# Fitting a nanobody to the strands and loops of immunity protein 7

The nanobody covered a face of beta strands and their adjoining loops on immunity protein 7, from a polymorphic toxin system of Thermomonosporaceae. Aromatic and aliphatic side chains lay in the middle of this surface, with charged ones, mostly acidic, around them.

Target sequence: MAEWALRAETAAGRSYDAPNEALLLRLLGELGPGNQFLVVDRLDAPNDQHYMQIYRELDGTYTIEYRTGAADQHFETGAADLRQTFTVLTGWATGSPDWREGHDWRQWPVP

Starting nanobody: DVQLQASGGGSVQAGGSLRLSCVASQNLDRFRPVGWYRQVPGSQRERVALIFSRHLEYAGSVEGRFTISRDNAKNSIYLQMNNLKPEDSAVYYCRASASQDYWGQGTQVTVSS

In silico complex, binder last:
């Protein structure tokens, strides 16, 4: 797997530098009550506003959000299960051109 | 580049209340998560309360007693601590995260029996 310039953090755990796919899958699998979010930041981006964040809802579904540079470039979708969420996260992490497909992304209103 | 200044600690008897404040030098919208941690000497910092996107998360030991909130206009994060217990005694640190961690300098909370 390509070495990613990423940093991962979960609600319960410490930061993880350069996470690989296996680690990202493990971190997603550990989401649940008491540890409900994962944030993955791009470290090679022009600023610190390039990231994906994942929240596992109490009903077991996932909320996925990403930001591309600024607060007005913030998008959200839902995912039903771990597999869908993992596919989105790894596609985003590797820069796959299709990683957004299959999901209805909603841009957040600018505050 | 990011400065966090925590305040509001002090000494209080068990059952009392304190309100912690943390002022950031930048808009809170930049960070995820923001919140409060605490540390007793010789131990690791432990999570107390976080704001993550539109969700609030609390450590089980403080749920129902502590309330985290924020005021984006003032770049401030608050921790209202009610029904304090001696085991809540610690240095409380505010934290804001954005590709790296930014920490306040801490504010001491001491709860006597």
């Amino acid at each position: 797997m390509a070495e990613w310039a990423l940093r991962a953090e979960t609600a319960a755990g410490r930061s993880y530098d350069a996470p690989n796919e296996a680690l990202l899958l493990r971190l997603l699998g550990e989401l649940g009550p008491g540890n409900q979010f994962l944030v993955v930041d791009r470290l090679d981006a022009p600023n610190d506003q390039h990231y994906m964040q994942i929240y596992r809802e109490l009903d077991g579904t996932y909320t996925i959000e990403y930001r591309t540079g600024a607060a007005d470039q913030h998008f959200e979708t839902g995912a039903a299960d771990l597999r869908q969420t993992f596919t989105v996260l790894t596609g985003w992490a590797t820069g796959s051109p299709d990683w957004r497909e299959g999901h209805d992304w909603r841009q957040w209103p600018v505050p | 580049d990011v400065q966090l200044q925590a305040s509001g600690g002090g000494s209080v008897q068990a059952g009392g209340s304190l309100r912690l404040s943390c002022v950031a030098s930048q808009n809170l919208d930049r960070f995820r998560p923001v919140g409060w941690y605490r540390q007793v000497p010789g131990s690791q910092r432990e999570r107390v309360a976080l704001i993550f996107s539109r969700h609030l998360e609390y450590a089980g030991s403080v749920e129902g007693r502590f309330t985290i909130s924020r005021d984006n206009a003032k770049n401030s994060i608050y921790l209202q601590m009610n029904n304090l217990k001696p085991e809540d005694s610690a240095v409380y640190y505010c934290r804001a995260s954005a590709s790296q961690d930014y920490w306040g300098q801490g504010t001491q909370v001491t709860v006597s029996s």

Numbering runs sequentially along each chain, with no antibody scheme. Every structure and binding effect here, however plausible, was computed rather than measured. Each candidate was built on the best design so far, the incumbent, and compared with it.

## CDR3 and the acidic loop

The first candidate changed S to R at position 99, in CDR3. Its predicted binding surpassed that of the starting design. Serine had touched target D41 and made a backbone hydrogen bond to target R7. Arginine kept both and reached further, lying against target L43 and D48 and hydrogen bonding to the backbone of R42 and N47. A long side chain tipped with hydrogen bond donors probably suited the loop's exposed carbonyls. R99 was carried forward.

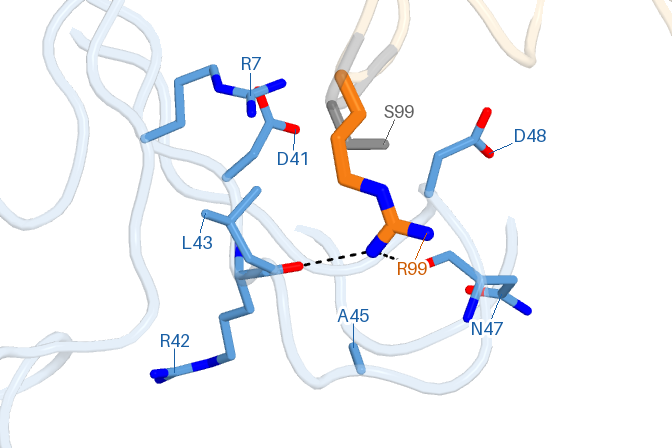
S to R at position 99 beside target R7, D41, R42, L43, N47 and D48, with the old side chain gray, the new one orange and target residues blue. Only one of the repeated predictions is pictured each time, with dashes for its possible hydrogen bonds; the discussion ignores those that don't recur across predictions.

## CDR1 over the strands

In CDR1, R to L at position 32 was predicted to hinder binding. Arginine had rested on target V39 and Y51 and formed a salt bridge with D41. Leucine touched only Y51 and Q53. Binder R30 picked up the bridge to D41, but binder S53 lost its hydrogen bond to target E65, so the cost may have been spread across several positions.

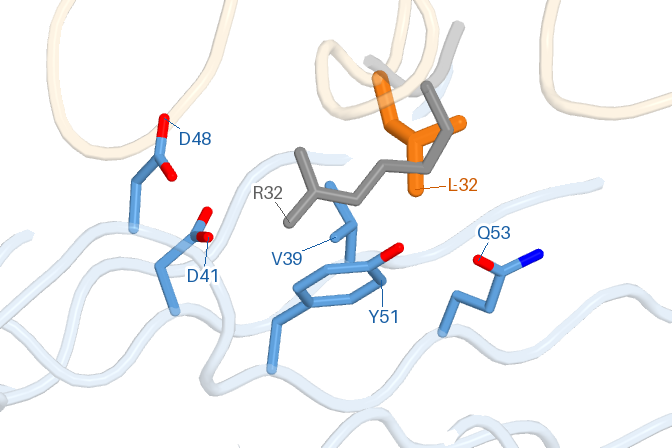
R to L at position 32, with target V39, D41, Y51 and Q53.

The variant with R to Y at position 32 was dropped, with far weaker predicted binding. Tyrosine still covered target V39 and Y51, but offered D41 a neutral hydrogen bond in place of the salt bridge. Binder R99 also let go of the target's R42 backbone. These modest shifts did not readily explain so large a loss.

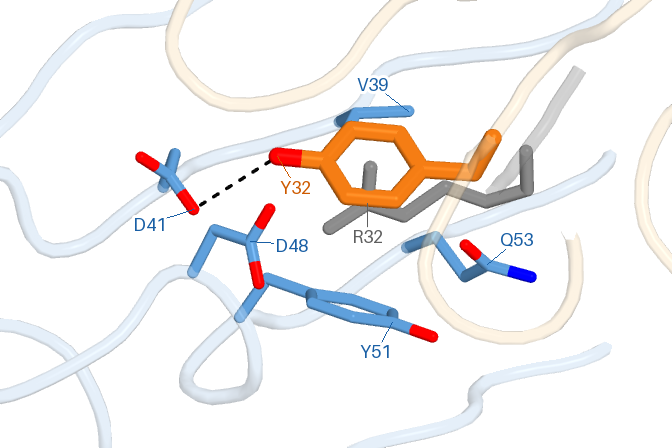
R to Y at position 32, with target V39, D41 and Y51.

Next door came P to F at position 33, and modelled binding exceeded the incumbent's. Both residues leaned on target F37, but phenylalanine offered that ring a broader, aromatic partner. Binder R32 also gained a salt bridge to target E9, perhaps because removing proline let the loop settle differently. F33 joined R99 in the incumbent.

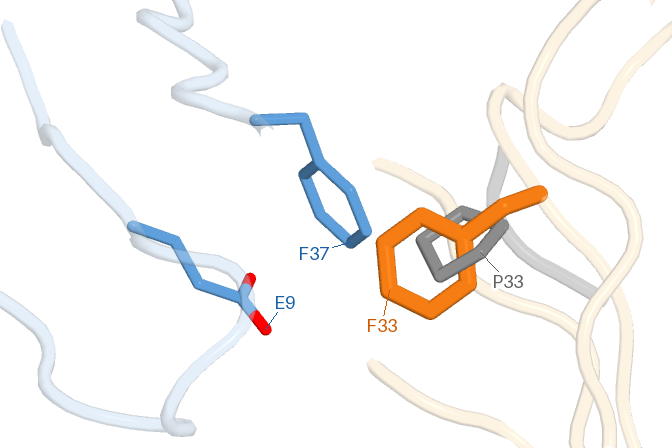
P to F at position 33, with target E9 and F37.

Together, R to S at position 30 and R to W at position 32 were predicted to be binding-neutral. Serine kept the backbone hydrogen bond to target Q49 but gave up the salt bridge with D48. Tryptophan lay across target E9, V39, D41 and Y51 without arginine's salt bridges, while binder R99 formed one with D41. Broad packing and that new pairing may have compensated, so a charge at 32 did not appear indispensable. The incumbent stayed.

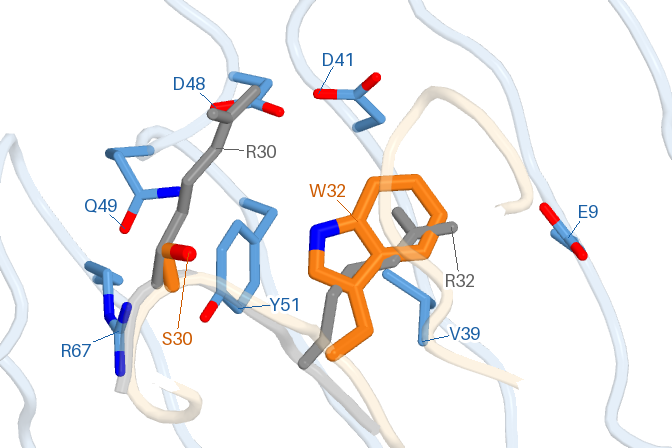
R to S at position 30 and R to W at position 32, with target E9, V39, D41, D48, Q49 and Y51.

Also in CDR1, D to I at position 29 brought no predicted gain or loss and was not adopted. The hydrogen bond to target R67 came from the binder's backbone and survived. Isoleucine added contact with target A71 and P111, apparently too peripheral to matter.

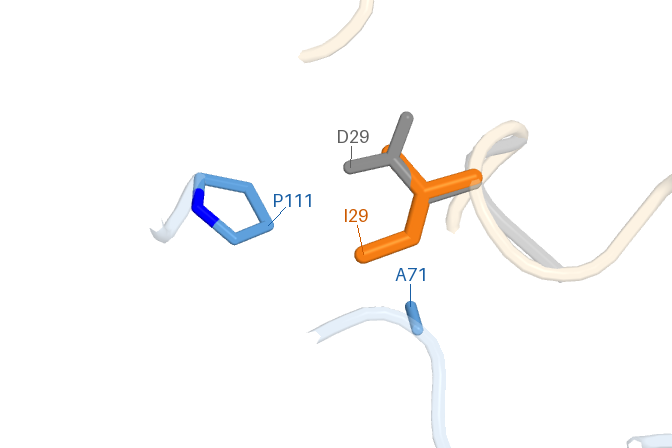
D to I at position 29, with target A71 and P111.

## Polar contacts of CDR2 and CDR3

One candidate combined R to H at position 54, in CDR2, with S to G at position 97, in CDR3. Its predicted binding trailed the incumbent's. R54 had formed a salt bridge with target E76 and rested on W108, whereas the shorter, mostly neutral histidine only grazed E76. Glycine lost serine's faint contact with target E9, and binder R32 lost its bridge to that residue. Losing the E76 pairing was a plausible cause, but the mutations were not tested separately.

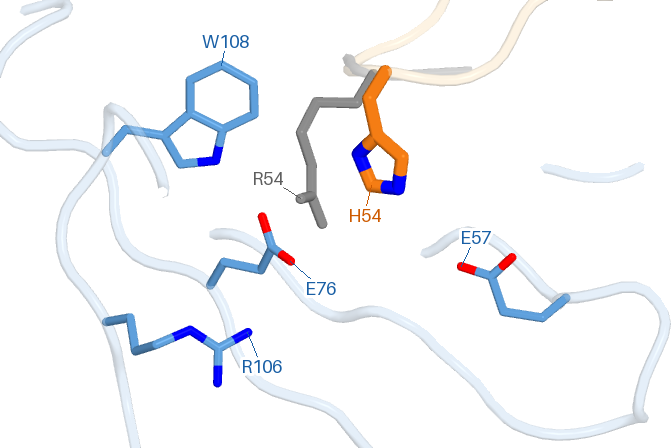
R to H at position 54, with target E76, R106 and W108.

Pairing E to Q at position 57, in CDR2, with R to G at position 99 hindered binding in the model. Glutamine preserved glutamate's packing and hydrogen bond with target Y55 and added a bond to Q36. Glycine kept the backbone link to target R7 but surrendered the whole grip on the loop from R42 to D48. Binder R32 again lost its bridge to target E9. Given the earlier gain from arginine, position 99 was the likelier culprit.

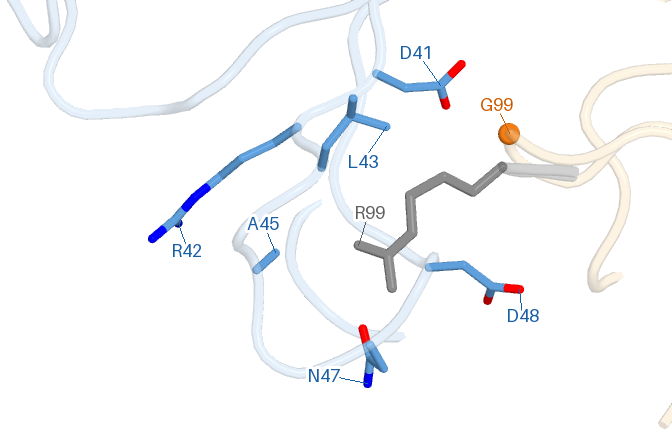
R to G at position 99, with target R42, L43, A45, N47 and D48.

The variant with H to P at position 55, in CDR2, was discarded, as it was expected to bind far more weakly. Histidine had lain against target Y55 and hydrogen bonded to target E57. Proline still touched the tyrosine but could not donate that bond. Binder R54 also came away from target W108, and binder E57 from target Y55, suggesting that proline's constrained backbone had disturbed the loop.

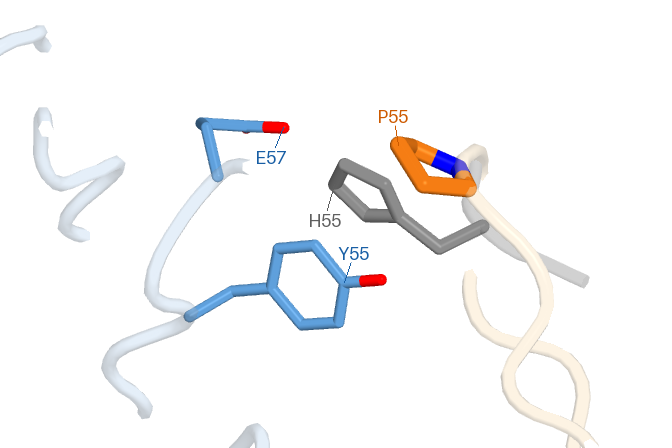
H to P at position 55, with target Y55 and E57.

## CDR2 and the aromatic patch

With F to M at position 52 and E to F at position 57, both in CDR2, computed binding fell short of the incumbent's. F52 had spanned target F37, V39, Q53 and Y55, while methionine reached only F37 and Q53. The new ring at 57 covered target Q36, F37 and Y55 but lacked glutamate's hydrogen bond. The contacts did not reveal which mutation was responsible.

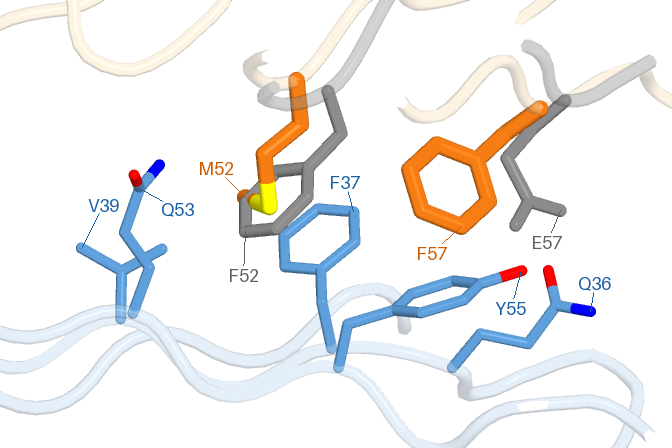
F to M at position 52 and E to F at position 57, with target Q36, F37, V39, Q53 and Y55.

On its own, F to I at position 52 was binding-neutral in the prediction and was not kept. Isoleucine lost target V39 but held F37, Q53 and Y55, and binder S53 gained a hydrogen bond to target Q53. The position evidently did not require an aromatic ring.

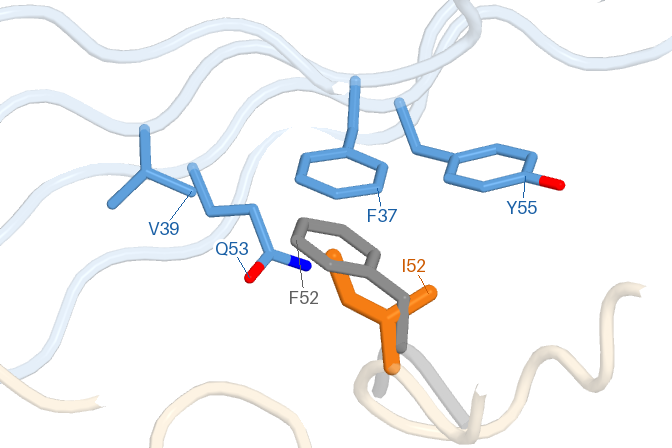
F to I at position 52, with target F37, V39, Q53 and Y55.

## The charged rim

The variant with R to K at position 54 was predicted to bind no better and no worse, so arginine stayed. Lysine retained the salt bridge with target E76. It lost the contact with W108 but also avoided arginine's close approach to the like-charged target R106. Either long, positive side chain seemed adequate.

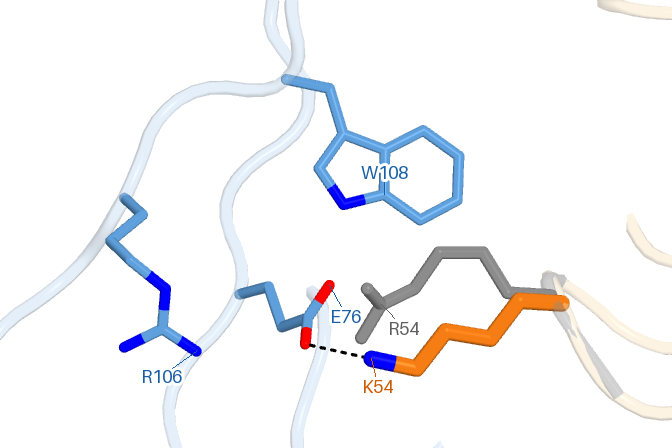
R to K at position 54, with target E76, R106 and W108.

Back in CDR3, R to H at position 99 left predicted binding behind the incumbent's. Histidine touched target D41, L43 and D48, but the hydrogen bonds to R7 and to the backbone of R42, L43, A45 and N47 disappeared. Occupying the space was apparently no substitute for arginine's reach and donors.

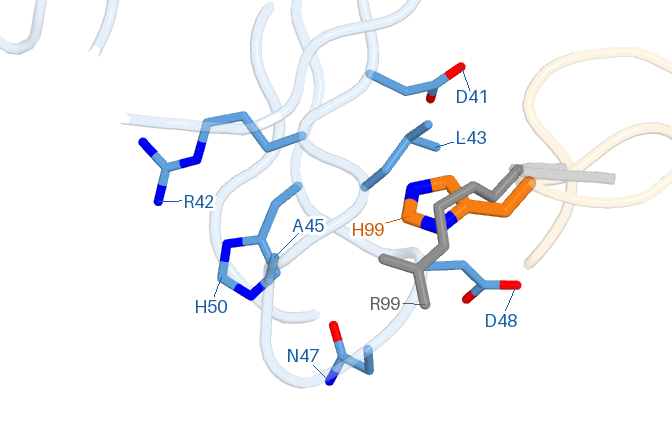
R to H at position 99, with target D41, R42, L43, A45, N47 and D48.

## Around target F37 and Y55

Changing F to L at position 52 along with E to I at position 57 was predicted to help binding. Leucine held target F37 and Q53 but released V39 and Y55. Isoleucine traded glutamate's hydrogen bond to Y55 for packing across target Q36, F37 and Y55. The methionine and phenylalanine pair had touched the same residues and fared worse, so these branched side chains may simply have fitted together better. Both mutations entered the incumbent, with the credit undivided.

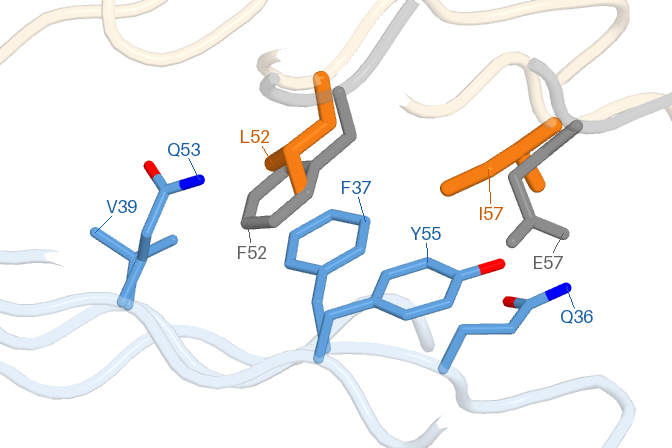
F to L at position 52 and E to I at position 57, with target Q36, F37, V39, Q53 and Y55.

The variant with I to G at position 57 was rejected for weaker predicted binding. Isoleucine's contacts with target Q36, F37 and Y55 vanished, and glycine made no lasting ones. This suggested that the packing was useful, although glycine may also have loosened the loop.

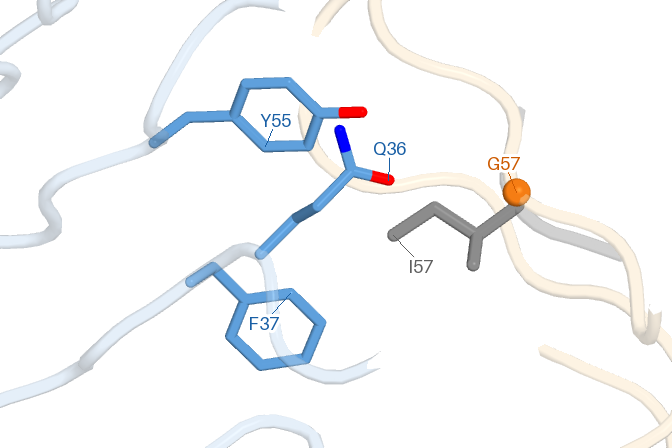
I to G at position 57, with target Q36, F37 and Y55.

With H to Y at position 55, modelled binding resembled the incumbent's, and histidine stayed. Tyrosine preserved the packing on target Y55 and E57 and the hydrogen bond to the latter. It added a bond to target T63, while binder R54 lost touch with target W108. Either ring with a hydrogen bond donor seemed to serve.

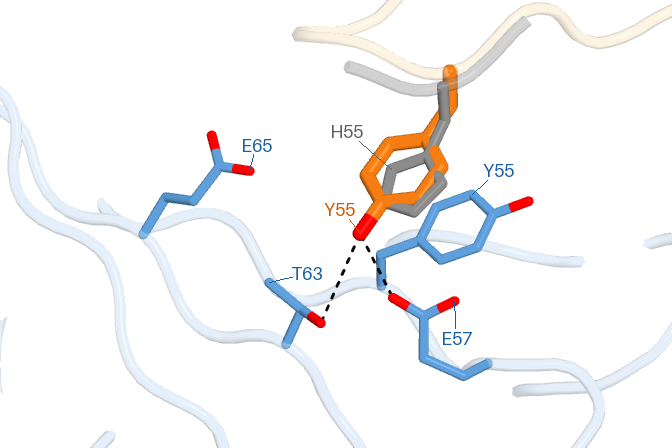
H to Y at position 55, with target Y55, E57, T63 and E65.

## What the target wants

The best design carried P to F at position 33, F to L at 52, E to I at 57 and S to R at 99. It was predicted to bind far better than the start, with a confidently modelled interface.

Final nanobody: DVQLQASGGGSVQAGGSLRLSCVASQNLDRFRFVGWYRQVPGSQRERVALILSRHLIYAGSVEGRFTISRDNAKNSIYLQMNNLKPEDSAVYYCRASARQDYWGQGTQVTVSS

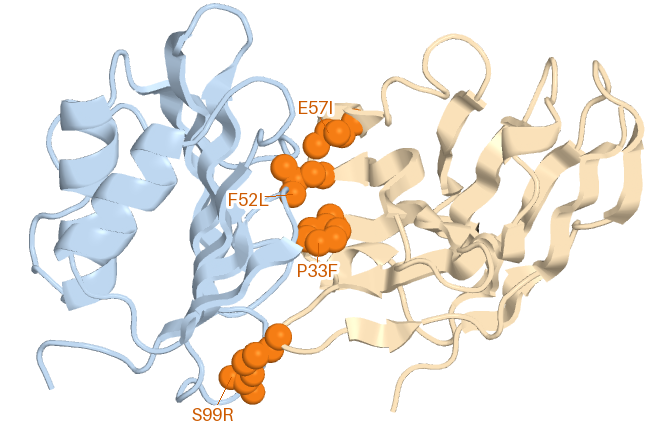
The whole final complex, with the target pale blue, the binder pale orange and side chains that differ from the start as orange spheres.

The predictions favored a hydrophobic cluster around target F37, built from binder F33, L50, L52 and I57. Position 33 benefited from an aromatic ring, while 52 and 57 did best as a branched aliphatic pair. Beside them, position 55 suited histidine or tyrosine, able to pack on target Y55 and donate a hydrogen bond to target E57.

Around that core, the models favored long, positive side chains: arginine at 99 to grip the backbone of the target's acidic loop, arginine or lysine at 54 for target E76, and arginine at 32 for target E9 and D41. Tryptophan at 32 was tolerated alongside serine at 30, and position 29 accepted isoleucine. The predictions argued most strongly against proline at 55 and tyrosine at 32, and also against leucine at 32, glycine at 57 and shorter side chains at 99.